A binder at this site on a lipocalin-like domain-containing protein had to fit a chemically mixed surface, much of it loop. Leucine, valine and proline side chains lay among threonines, charged residues and exposed backbone groups, so the problem was to cover nonpolar atoms without leaving their polar neighbors buried and unpaired.

Target sequence: MKKRITLLSLLFLVATTIISCKKDTTSLKARMMGKWMISKIETTGYTAAETLNDPTKLNGTVTYGSTADYIDFKSNNDDQVELSLKGNRTIGTYTITYEDQFTMDLNDGLNYAAVNSITTTQFQFTSTINNRIKKVYYLTK

The starting binder was a nanobody of 115 residues: QLQLVESGGGLVQAGGSMRLSCAASRNIINDIVGWHRQAPGKQRELVAKIYDDLTVYADSVKGRFTISRDNTKNTVYLQMNSLKVEDTAVYYCAAYSFAESKYYWGQGTQVTVSS

Predicted complex (target, then binder):
């Protein structure tokens, strides 16, 4: 009895995994794909010296919210991500690594991102750069 | 193109106060704007910068200087209190444009703190 249930549970697990990989209908990529407006970004981890020496490095929360503030996770080609902050566009790539994790290769380096929450209208994730810089993105559709 | 015009510099006694102004030729709400200074024989250094509601100060001026802005006038201010002789320098306004990835600089204003 226990042996049969255990084997059936294992087969179900394998079949579910194979089916999920094939369809990708509930995947992170399917849920995050497209253009999201940025409401704010919270940054921590820059040293005092870095914030003094580089005009673009700032700790704290920057508020966005214009049509010029977006992130667009594109699909079906080379998986490009377009980031626009106050109209300054950067094109990079993104890669889904796990169910709720992805990377972005952007002009600030390789971002290791973890999803905090995602719905059809709200998406929040934390990006880590160089194991110390953290950026929390607050997105809306 | 962006032009920056500093004003408010001059001579002040140690312990005194002074306010510098930097008027911009366009809206600078999306730029990082700051004050740098260059004392005789020294390299130019950042004093303070402001972007959105975020400010950064050099350790030597924390608690004495306050950077602020008035977006309706396209103007950034540096309020300098408890001035010391070592604050004597030419003070430059600078704005960093993200769109052009470059700085714009004013011509500078002399601040001289006498003992």
């Amino acid at each position: 009895m226990k042996k049969r249930i255990t084997l059936l549970s294992l087969l179900f697990l394998v079949a579910t995994t194979i089916i999920s990989c094939k369809k990708d209908t509930t995947s992170l990529k399917a849920r995050m794909m497209g253009k999201w407006m940025i409401s704010k970004i919270e940054t921590t981890g820059y040293t005092a010296a870095e914030t003094l020496n580089d005009p673009t490095k700032l700790n704290g929360t920057v508020t966005y919210g214009s049509t010029a503030d977006y992130i667009d996770f594109k699909s079906n080609n080379d998986d490009q991500v377009e980031l626009s902050l106050k109209g300054n566009r950067t094109i990079g790539t993104y890669t889904i690594t796990y169910e709720d994790q992805f990377t972005m290769d952007l002009n600030d380096g390789l971002n290791y991102a973890a999803v905090n929450s995602i719905t059809t209208t709200q998406f929040q994730f934390t990006s880590t750069i160089n194991n110390r810089i953290k950026k929390v993105y607050y997105l809306t559709k | 193109q962006l032009q920056l015009v500093e004003s408010g510099g001059g001579l002040v006694q140690a312990g005194g106060s002074m306010r510098l102004s930097c008027a911009a030729s366009r809206n600078i709400i999306n730029d990082i704007v700051g004050w740098h200074r260059q004392a005789p024989g020294k390299q130019r250094e950042l004093v303070a910068k402001i972007y959105d509601d975020l400010t950064v100060y050099a350790d030597s001026v924390k608690g004495r200087f306050t950077i602020s802005r008035d977006n309706t006038k396209n103007t950034v201010y540096l309020q300098m209190n408890s001035l010391k002789v070592e604050d004597t320098a030419v003070y430059y306004c600078a704005a960093y444009s993200f769109a052009e990835s470059k700085y714009y600089w004013g011509q500078g204003t002399q601040v001289t703190v006498s003992s």

All structures and outcomes here were computed, and none was checked by experiment. Numbering runs sequentially along each chain, without an antibody scheme.

At the start, the binder's CDR1 touched target Pro55 and Lys86, CDR2 lay along the target from Thr51 to Thr63 and also reached Lys86, and CDR3 met target Pro55, Thr56 and Asn88. Each step was made on the best design so far, called the template, and compared with it.

## Step 1: Position 30

Aspartate was put in place of Asn30, a CDR1 residue that rested against target Lys86. Scoring this replacement suggested essentially unchanged binding, and the template kept asparagine. Asp30 added a salt bridge to the same lysine, and binder Ser101 gained a hydrogen bond to target Asn88. The cost of stripping water from the charges may have offset these gains.

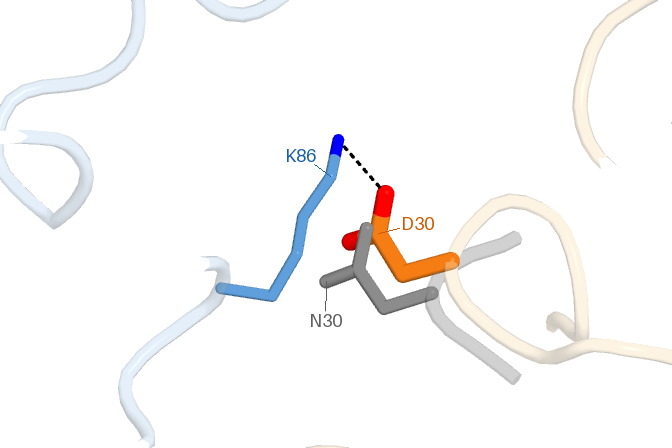
Aspartate (orange) in place of binder Asn30 (gray), with target Lys86 (blue). The close-ups each come from a single predicted structure, whose polar contacts are dashed; a bond that most other predictions lack is treated as absent in the text.

## Step 2: Position 56

Leucine went in place of Val56, which touched target Thr51 and Leu52 from CDR2. With this replacement made, binding was likely to be poorer, so valine stayed. The variant could not be placed reliably on the target; perhaps the longer side chain fitted badly against the helix.

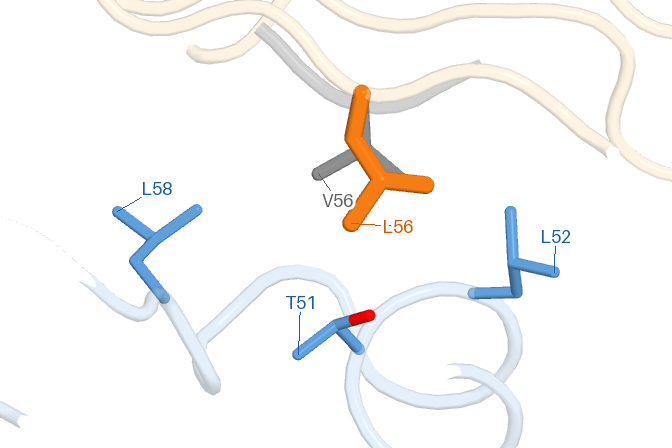
Leucine in place of binder Val56, with target Thr51, Leu52 and Leu58.

## Step 3: Position 30

Glycine in place of Asn30 removed the side chain that lay against target Lys86. Carrying it, the modeled complex appeared more stable, and this design became the template.

The Gly30 backbone formed a hydrogen bond to target Asn88. Binder Ile32 gained contact with target Thr56 and Leu58, while binder Asp52 met target Lys86 and lost its hydrogen bond to the backbone of target Thr63. Glycine's flexibility may have let the loops settle differently.

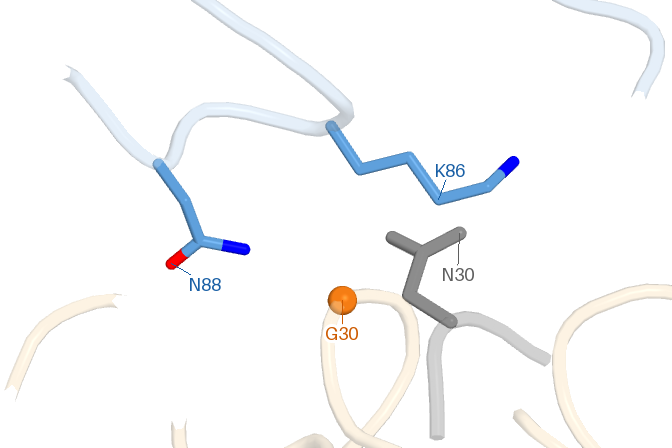
Glycine in place of binder Asn30, with target Lys86 and Asn88.

## Step 4: Position 54

Modeled here was aspartate in place of Leu54, a CDR2 residue covering target Leu58, Gly60 and Val62. It appeared to impair predicted binding severely and was dropped. No dependable structure emerged, but a carboxylate would probably be costly to bury against this nonpolar patch.

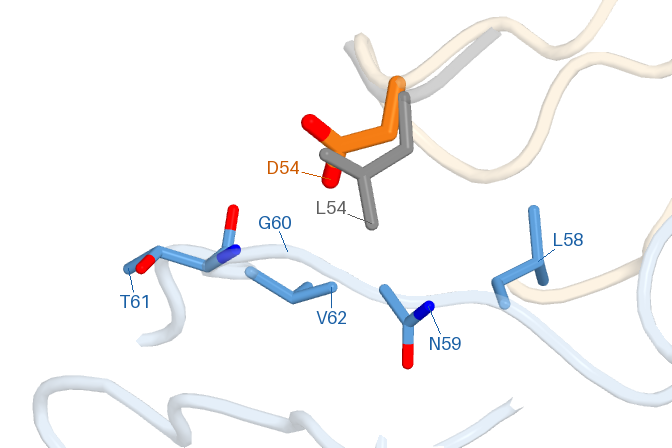
Aspartate in place of binder Leu54, laid onto the template's pose, with target Leu58 through Val62.

## Step 5: Position 103

Glycine in place of Tyr103 removed a CDR3 ring that lay on target Pro55. The binder ended up with far worse predicted binding, and tyrosine was retained. The variant's placement was uncertain. Aromatic rings pack well on proline, so losing that contact may have mattered, as may a looser backbone.

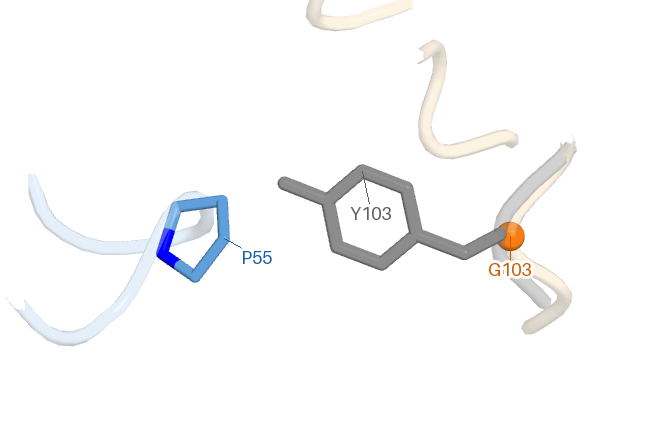
Glycine in place of binder Tyr103, laid onto the template's pose, with target Pro55.

## Step 6: Position 30

Glutamine was put in place of Gly30, whose backbone was hydrogen-bonded to target Asn88. The calculation suggested much poorer binding, and glycine stayed. Without a trustworthy arrangement of the two chains, contacts could not explain the loss.

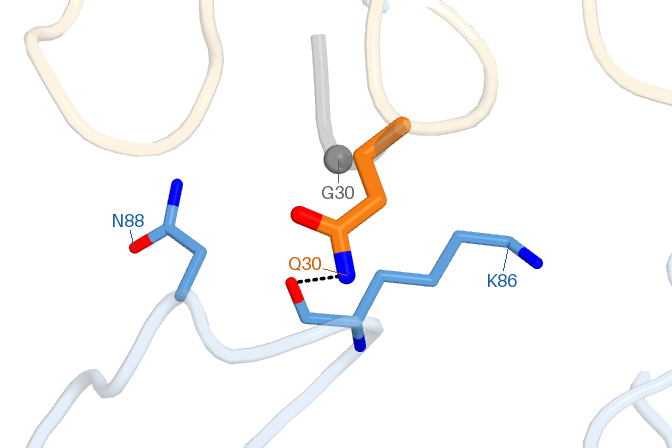
Glutamine in place of binder Gly30, with target Lys86 and Asn88.

## Step 7: Position 96

Leucine went in place of Tyr96, which touched target Thr56 from CDR3. Binding was likely to be poorer with this replacement, and it was not kept. Leu96 still reached target Thr56 and also met Pro55, so lost partners did not account for the result. The flat ring may simply have fitted this loop better.

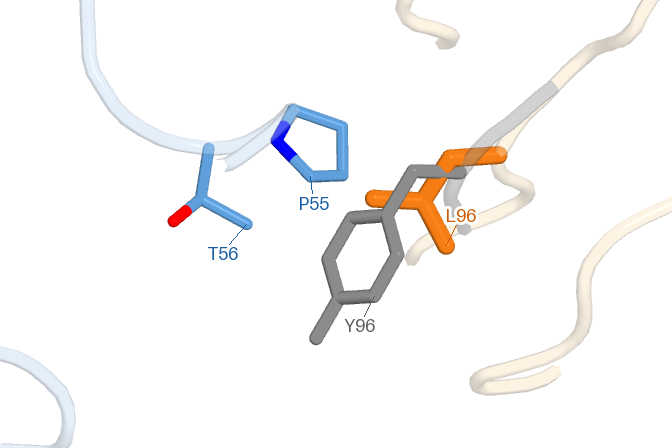
Leucine in place of binder Tyr96, with target Pro55 and Thr56.

## Step 8: Positions 30 and 56

Aspartate was put in place of both Gly30, the backbone partner of target Asn88, and Val56, which touched target Thr51. Carrying the pair, the modeled complex appeared far less stable than the template, and both were discarded. No reliable pose was found. A charge beside the target's helix may have been unfavorable, but the effects of the two replacements could not be separated.

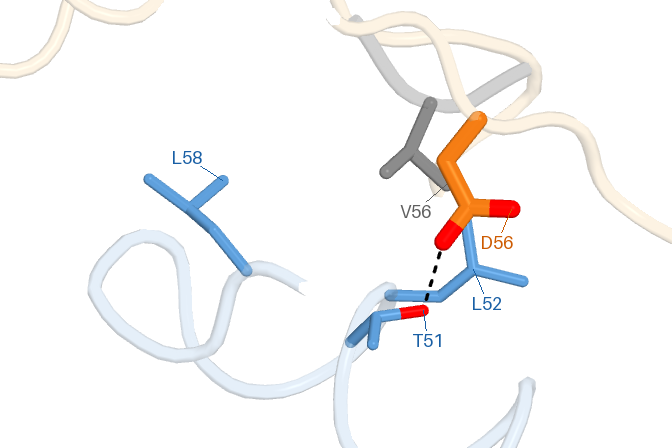
Aspartate in place of binder Val56, with target Thr51, Leu52 and Leu58.

## Step 9: Positions 30 and 56

This model combined asparagine in place of Gly30 with tyrosine in place of Val56, again changing the residues that met target Asn88 and Thr51. The pair appeared to weaken predicted binding greatly and was set aside. The geometry of the complex was unresolved. Asparagine reversed the favorable replacement of step 3, and the bulky tyrosine may also have crowded the helix.

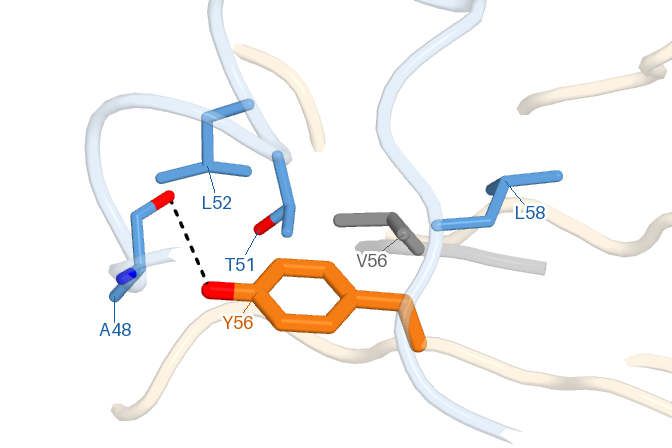
Tyrosine in place of binder Val56, with target Ala48, Thr51, Leu52 and Leu58.

## Step 10: Position 103

As for threonine in place of Tyr103, the ring on target Pro55, the binder was predicted to end up binding worse, so tyrosine remained. Thr103 only grazed the proline. Together with the glycine variant, this suggested that the position needed a side chain large enough to cover it.

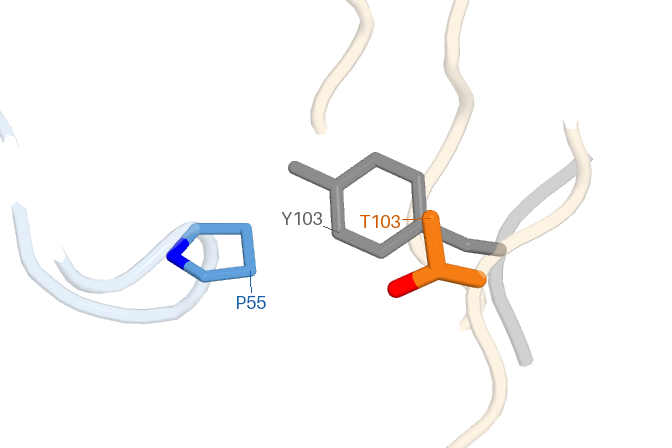
Threonine in place of binder Tyr103, with target Pro55.

## Step 11: Position 52

Tyrosine went in place of Asp52, a CDR2 residue that touched target Val62 and formed a salt bridge with target Lys86. Scoring suggested far poorer binding, and aspartate was kept.

Tyr52 still lay against the lysine but offered no opposite charge. Binder Gly30 lost its hydrogen bond to target Asn88, and binder Ile32 and Tyr51 parted from target Thr56 and Lys86, respectively. Both lost charge and added bulk may have contributed.

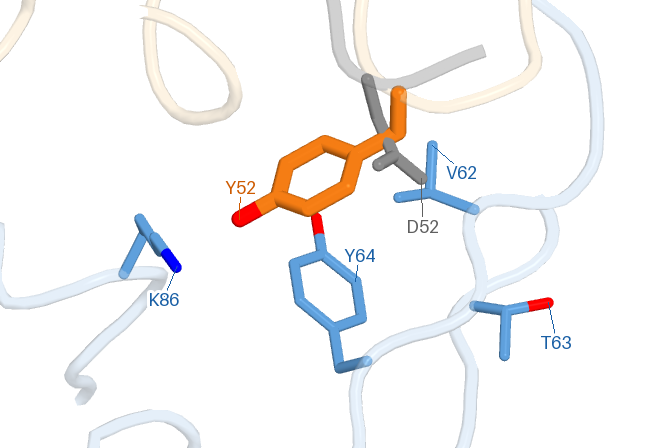
Tyrosine in place of binder Asp52, with target Val62, Thr63, Tyr64 and Lys86.

## Step 12: Position 51

Phenylalanine in place of Tyr51 removed the hydroxyl from a CDR2 ring lying against target Leu58, Val62 and Lys86. Binding was likely to be comparable, and the template was unchanged. Phe51 kept the same partners, binder Asp52 regained its bond to the backbone of target Thr63, and binder Val56 touched target Leu52 again. The hydroxyl seemed dispensable.

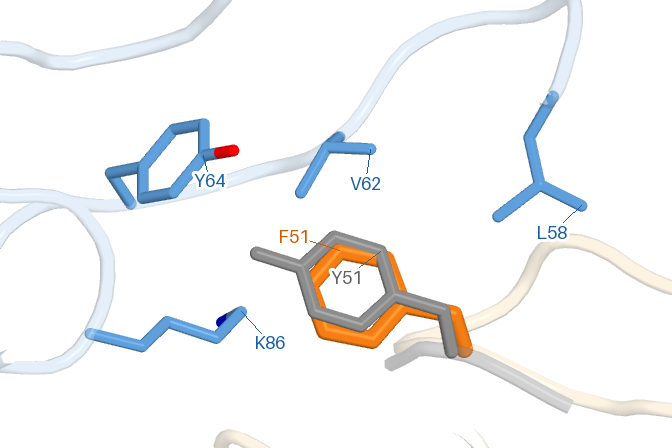
Phenylalanine in place of binder Tyr51, with target Leu58, Val62, Tyr64 and Lys86.

## Step 13: Positions 33 and 51

Threonine in place of Val33, a CDR1 residue with no consistent target contact, was combined with leucine in place of Tyr51, which touched target Leu58, Val62 and Lys86. Carrying both, the modeled complex appeared more stable, and the design became the template.

Leu51 kept the ring's partners, and Thr33 had no lasting contact either. Binder Asp52 bonded to the backbone of target Thr63, while binder Phe98 gained contact with target Lys86 and a hydrogen bond from its own backbone to target Asn88. Binder Gly30 lost its bond to that asparagine, and binder Ile32 and Asp52 left target Thr56 and Val62, respectively. The interface seemed to have resettled, though neither replacement could be credited alone.

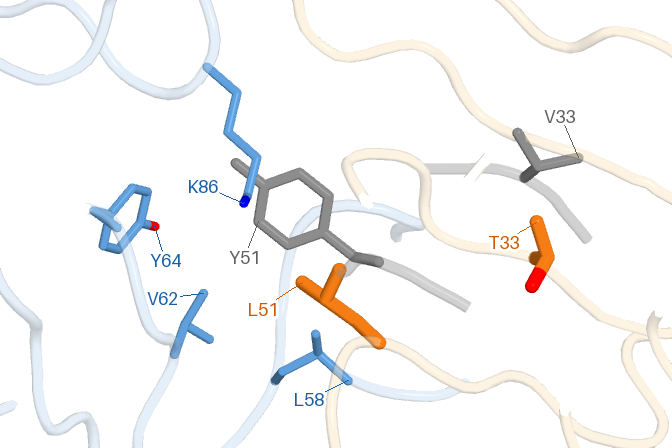
Leucine in place of binder Tyr51 and threonine in place of binder Val33, with target Leu58, Val62, Tyr64 and Lys86.

## Step 14: Position 30

Modeled next was aspartate in place of Gly30, which by now only brushed target Lys86. It appeared to enhance predicted binding and was carried forward.

Asp30 formed a salt bridge with the lysine, and binder Ala99 gained contact with target Gly87. Aspartate had offered no advantage over asparagine in step 1, so its value probably depended on the surroundings. Here, glycine's hydrogen bond had already gone, leaving little to sacrifice for a charge pair.

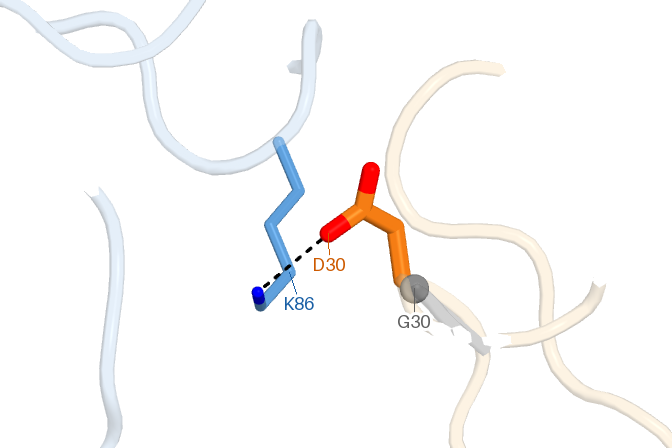
Aspartate in place of binder Gly30, with target Lys86.

## Step 15: Position 32

Valine went in place of Ile32, a CDR1 residue in only faint contact with target Pro55, Thr56 and Leu58. The binder ended up with better predicted binding, and valine joined the template. Val32, one carbon smaller, merely skimmed target Pro55 and Leu58, so the contacts did not explain the gain.

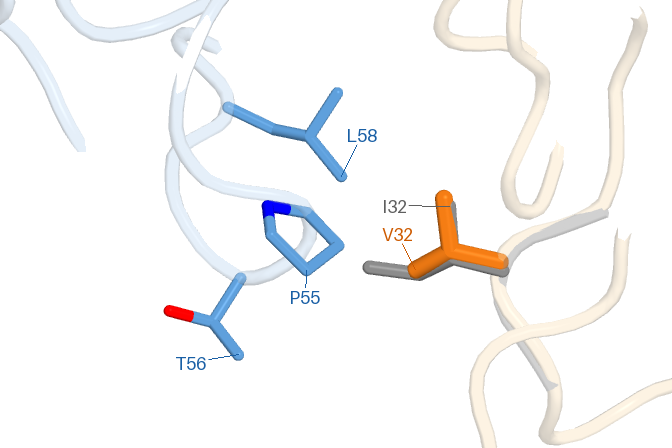
Valine in place of binder Ile32, with target Pro55, Thr56 and Leu58.

## Step 16: Positions 30 and 99

Tryptophan was put in place of Asp30, the salt-bridge partner of target Lys86, and glycine in place of Ala99, which touched target Gly87 from CDR3. Evaluating the pair suggested poorer binding, and neither was kept. Trp30 made only glancing contact with target Thr63, Tyr64 and Lys86, while Gly99 formed a backbone-to-backbone hydrogen bond with that lysine. This bond may not have repaid the combined loss of the salt bridge and alanine's packing.

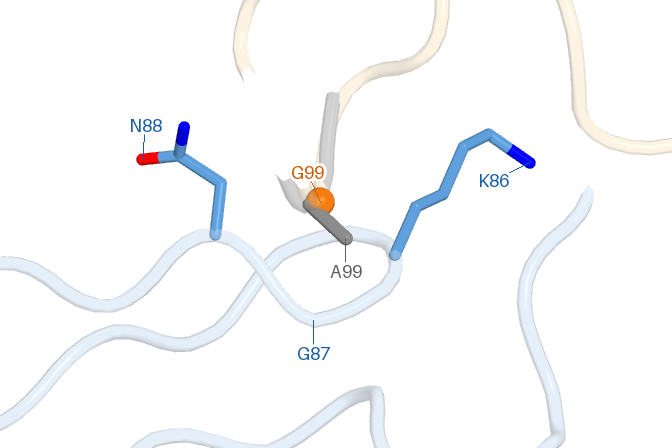
Glycine in place of binder Ala99, with target Lys86, Gly87 and Asn88.

## Step 17: Position 30

Glutamate in place of Asp30 lengthened the acidic side chain paired with target Lys86. With this replacement, binding was likely to be about the same, and aspartate stayed. Glu30 preserved the salt bridge without the accompanying packing, suggesting that charge mattered more than exact length in this template.

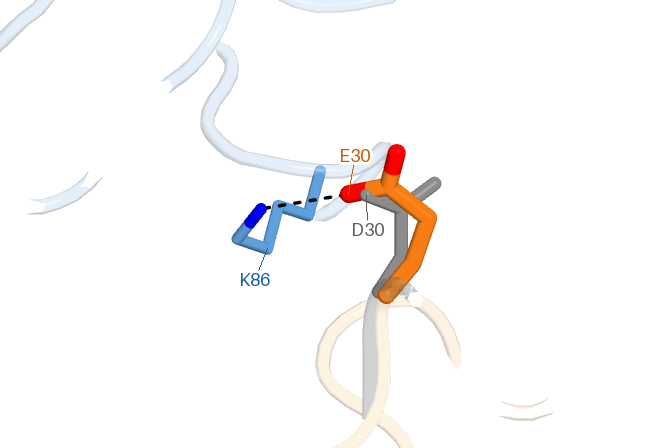
Glutamate in place of binder Asp30, with target Lys86.

## The resulting design

The best design overall was that of step 15: QLQLVESGGGLVQAGGSMRLSCAASRNIIDDVTGWHRQAPGKQRELVAKILDDLTVYADSVKGRFTISRDNTKNTVYLQMNSLKVEDTAVYYCAAYSFAESKYYWGQGTQVTVSS

It carried aspartate in place of Asn30, valine in place of Ile32, threonine in place of Val33 and leucine in place of Tyr51. Its predicted binding was far better than that of the starting nanobody, and its interface was modeled with confidence.

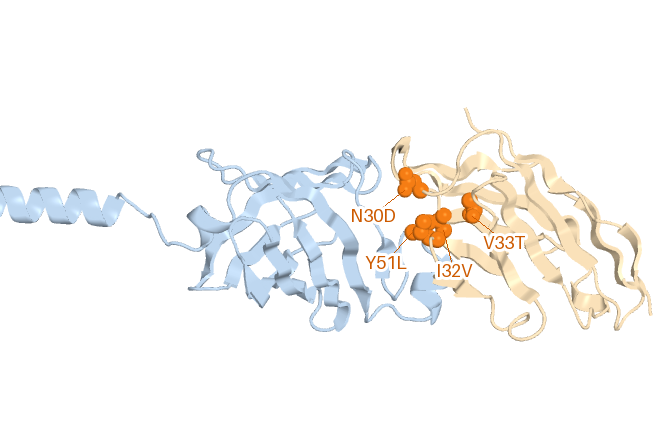
The whole final complex, with the target in pale blue, the binder in pale orange and the side chains that differ from the start as orange spheres.

## What the predictions favored

The predictions favored a nonpolar center in CDR2, with binder Leu51 on target Leu58, Val62 and Lys86, binder Leu54 on target Leu58 and Gly60, and the compact binder Val56 on target Thr51 and Leu52. In CDR3 they favored aromatic rings, with Tyr96 and Tyr103 over the target's Pro55 and Thr56 loop.

Around this packing, the preferred design paired polar groups. An acid at binder position 30, either aspartate or glutamate, suited target Lys86 once Thr33 and Leu51 were in the binder, and binder Asp52 bonded to the backbone of target Thr63. Binder Lys49 bonded to the backbones of target Thr51, Asp54 and Lys57, binder Phe98 and Ser101 engaged target Asn88, and framework Leu46 touched target Leu52, although these four binder residues were never varied.

The predictions argued against aspartate at binder position 54, tyrosine at 52, glutamine at 30, and smaller, nonaromatic residues at 96 or 103. They also disfavored leucine at 56 and, less certainly, aspartate or tyrosine there, which were tried only alongside another replacement.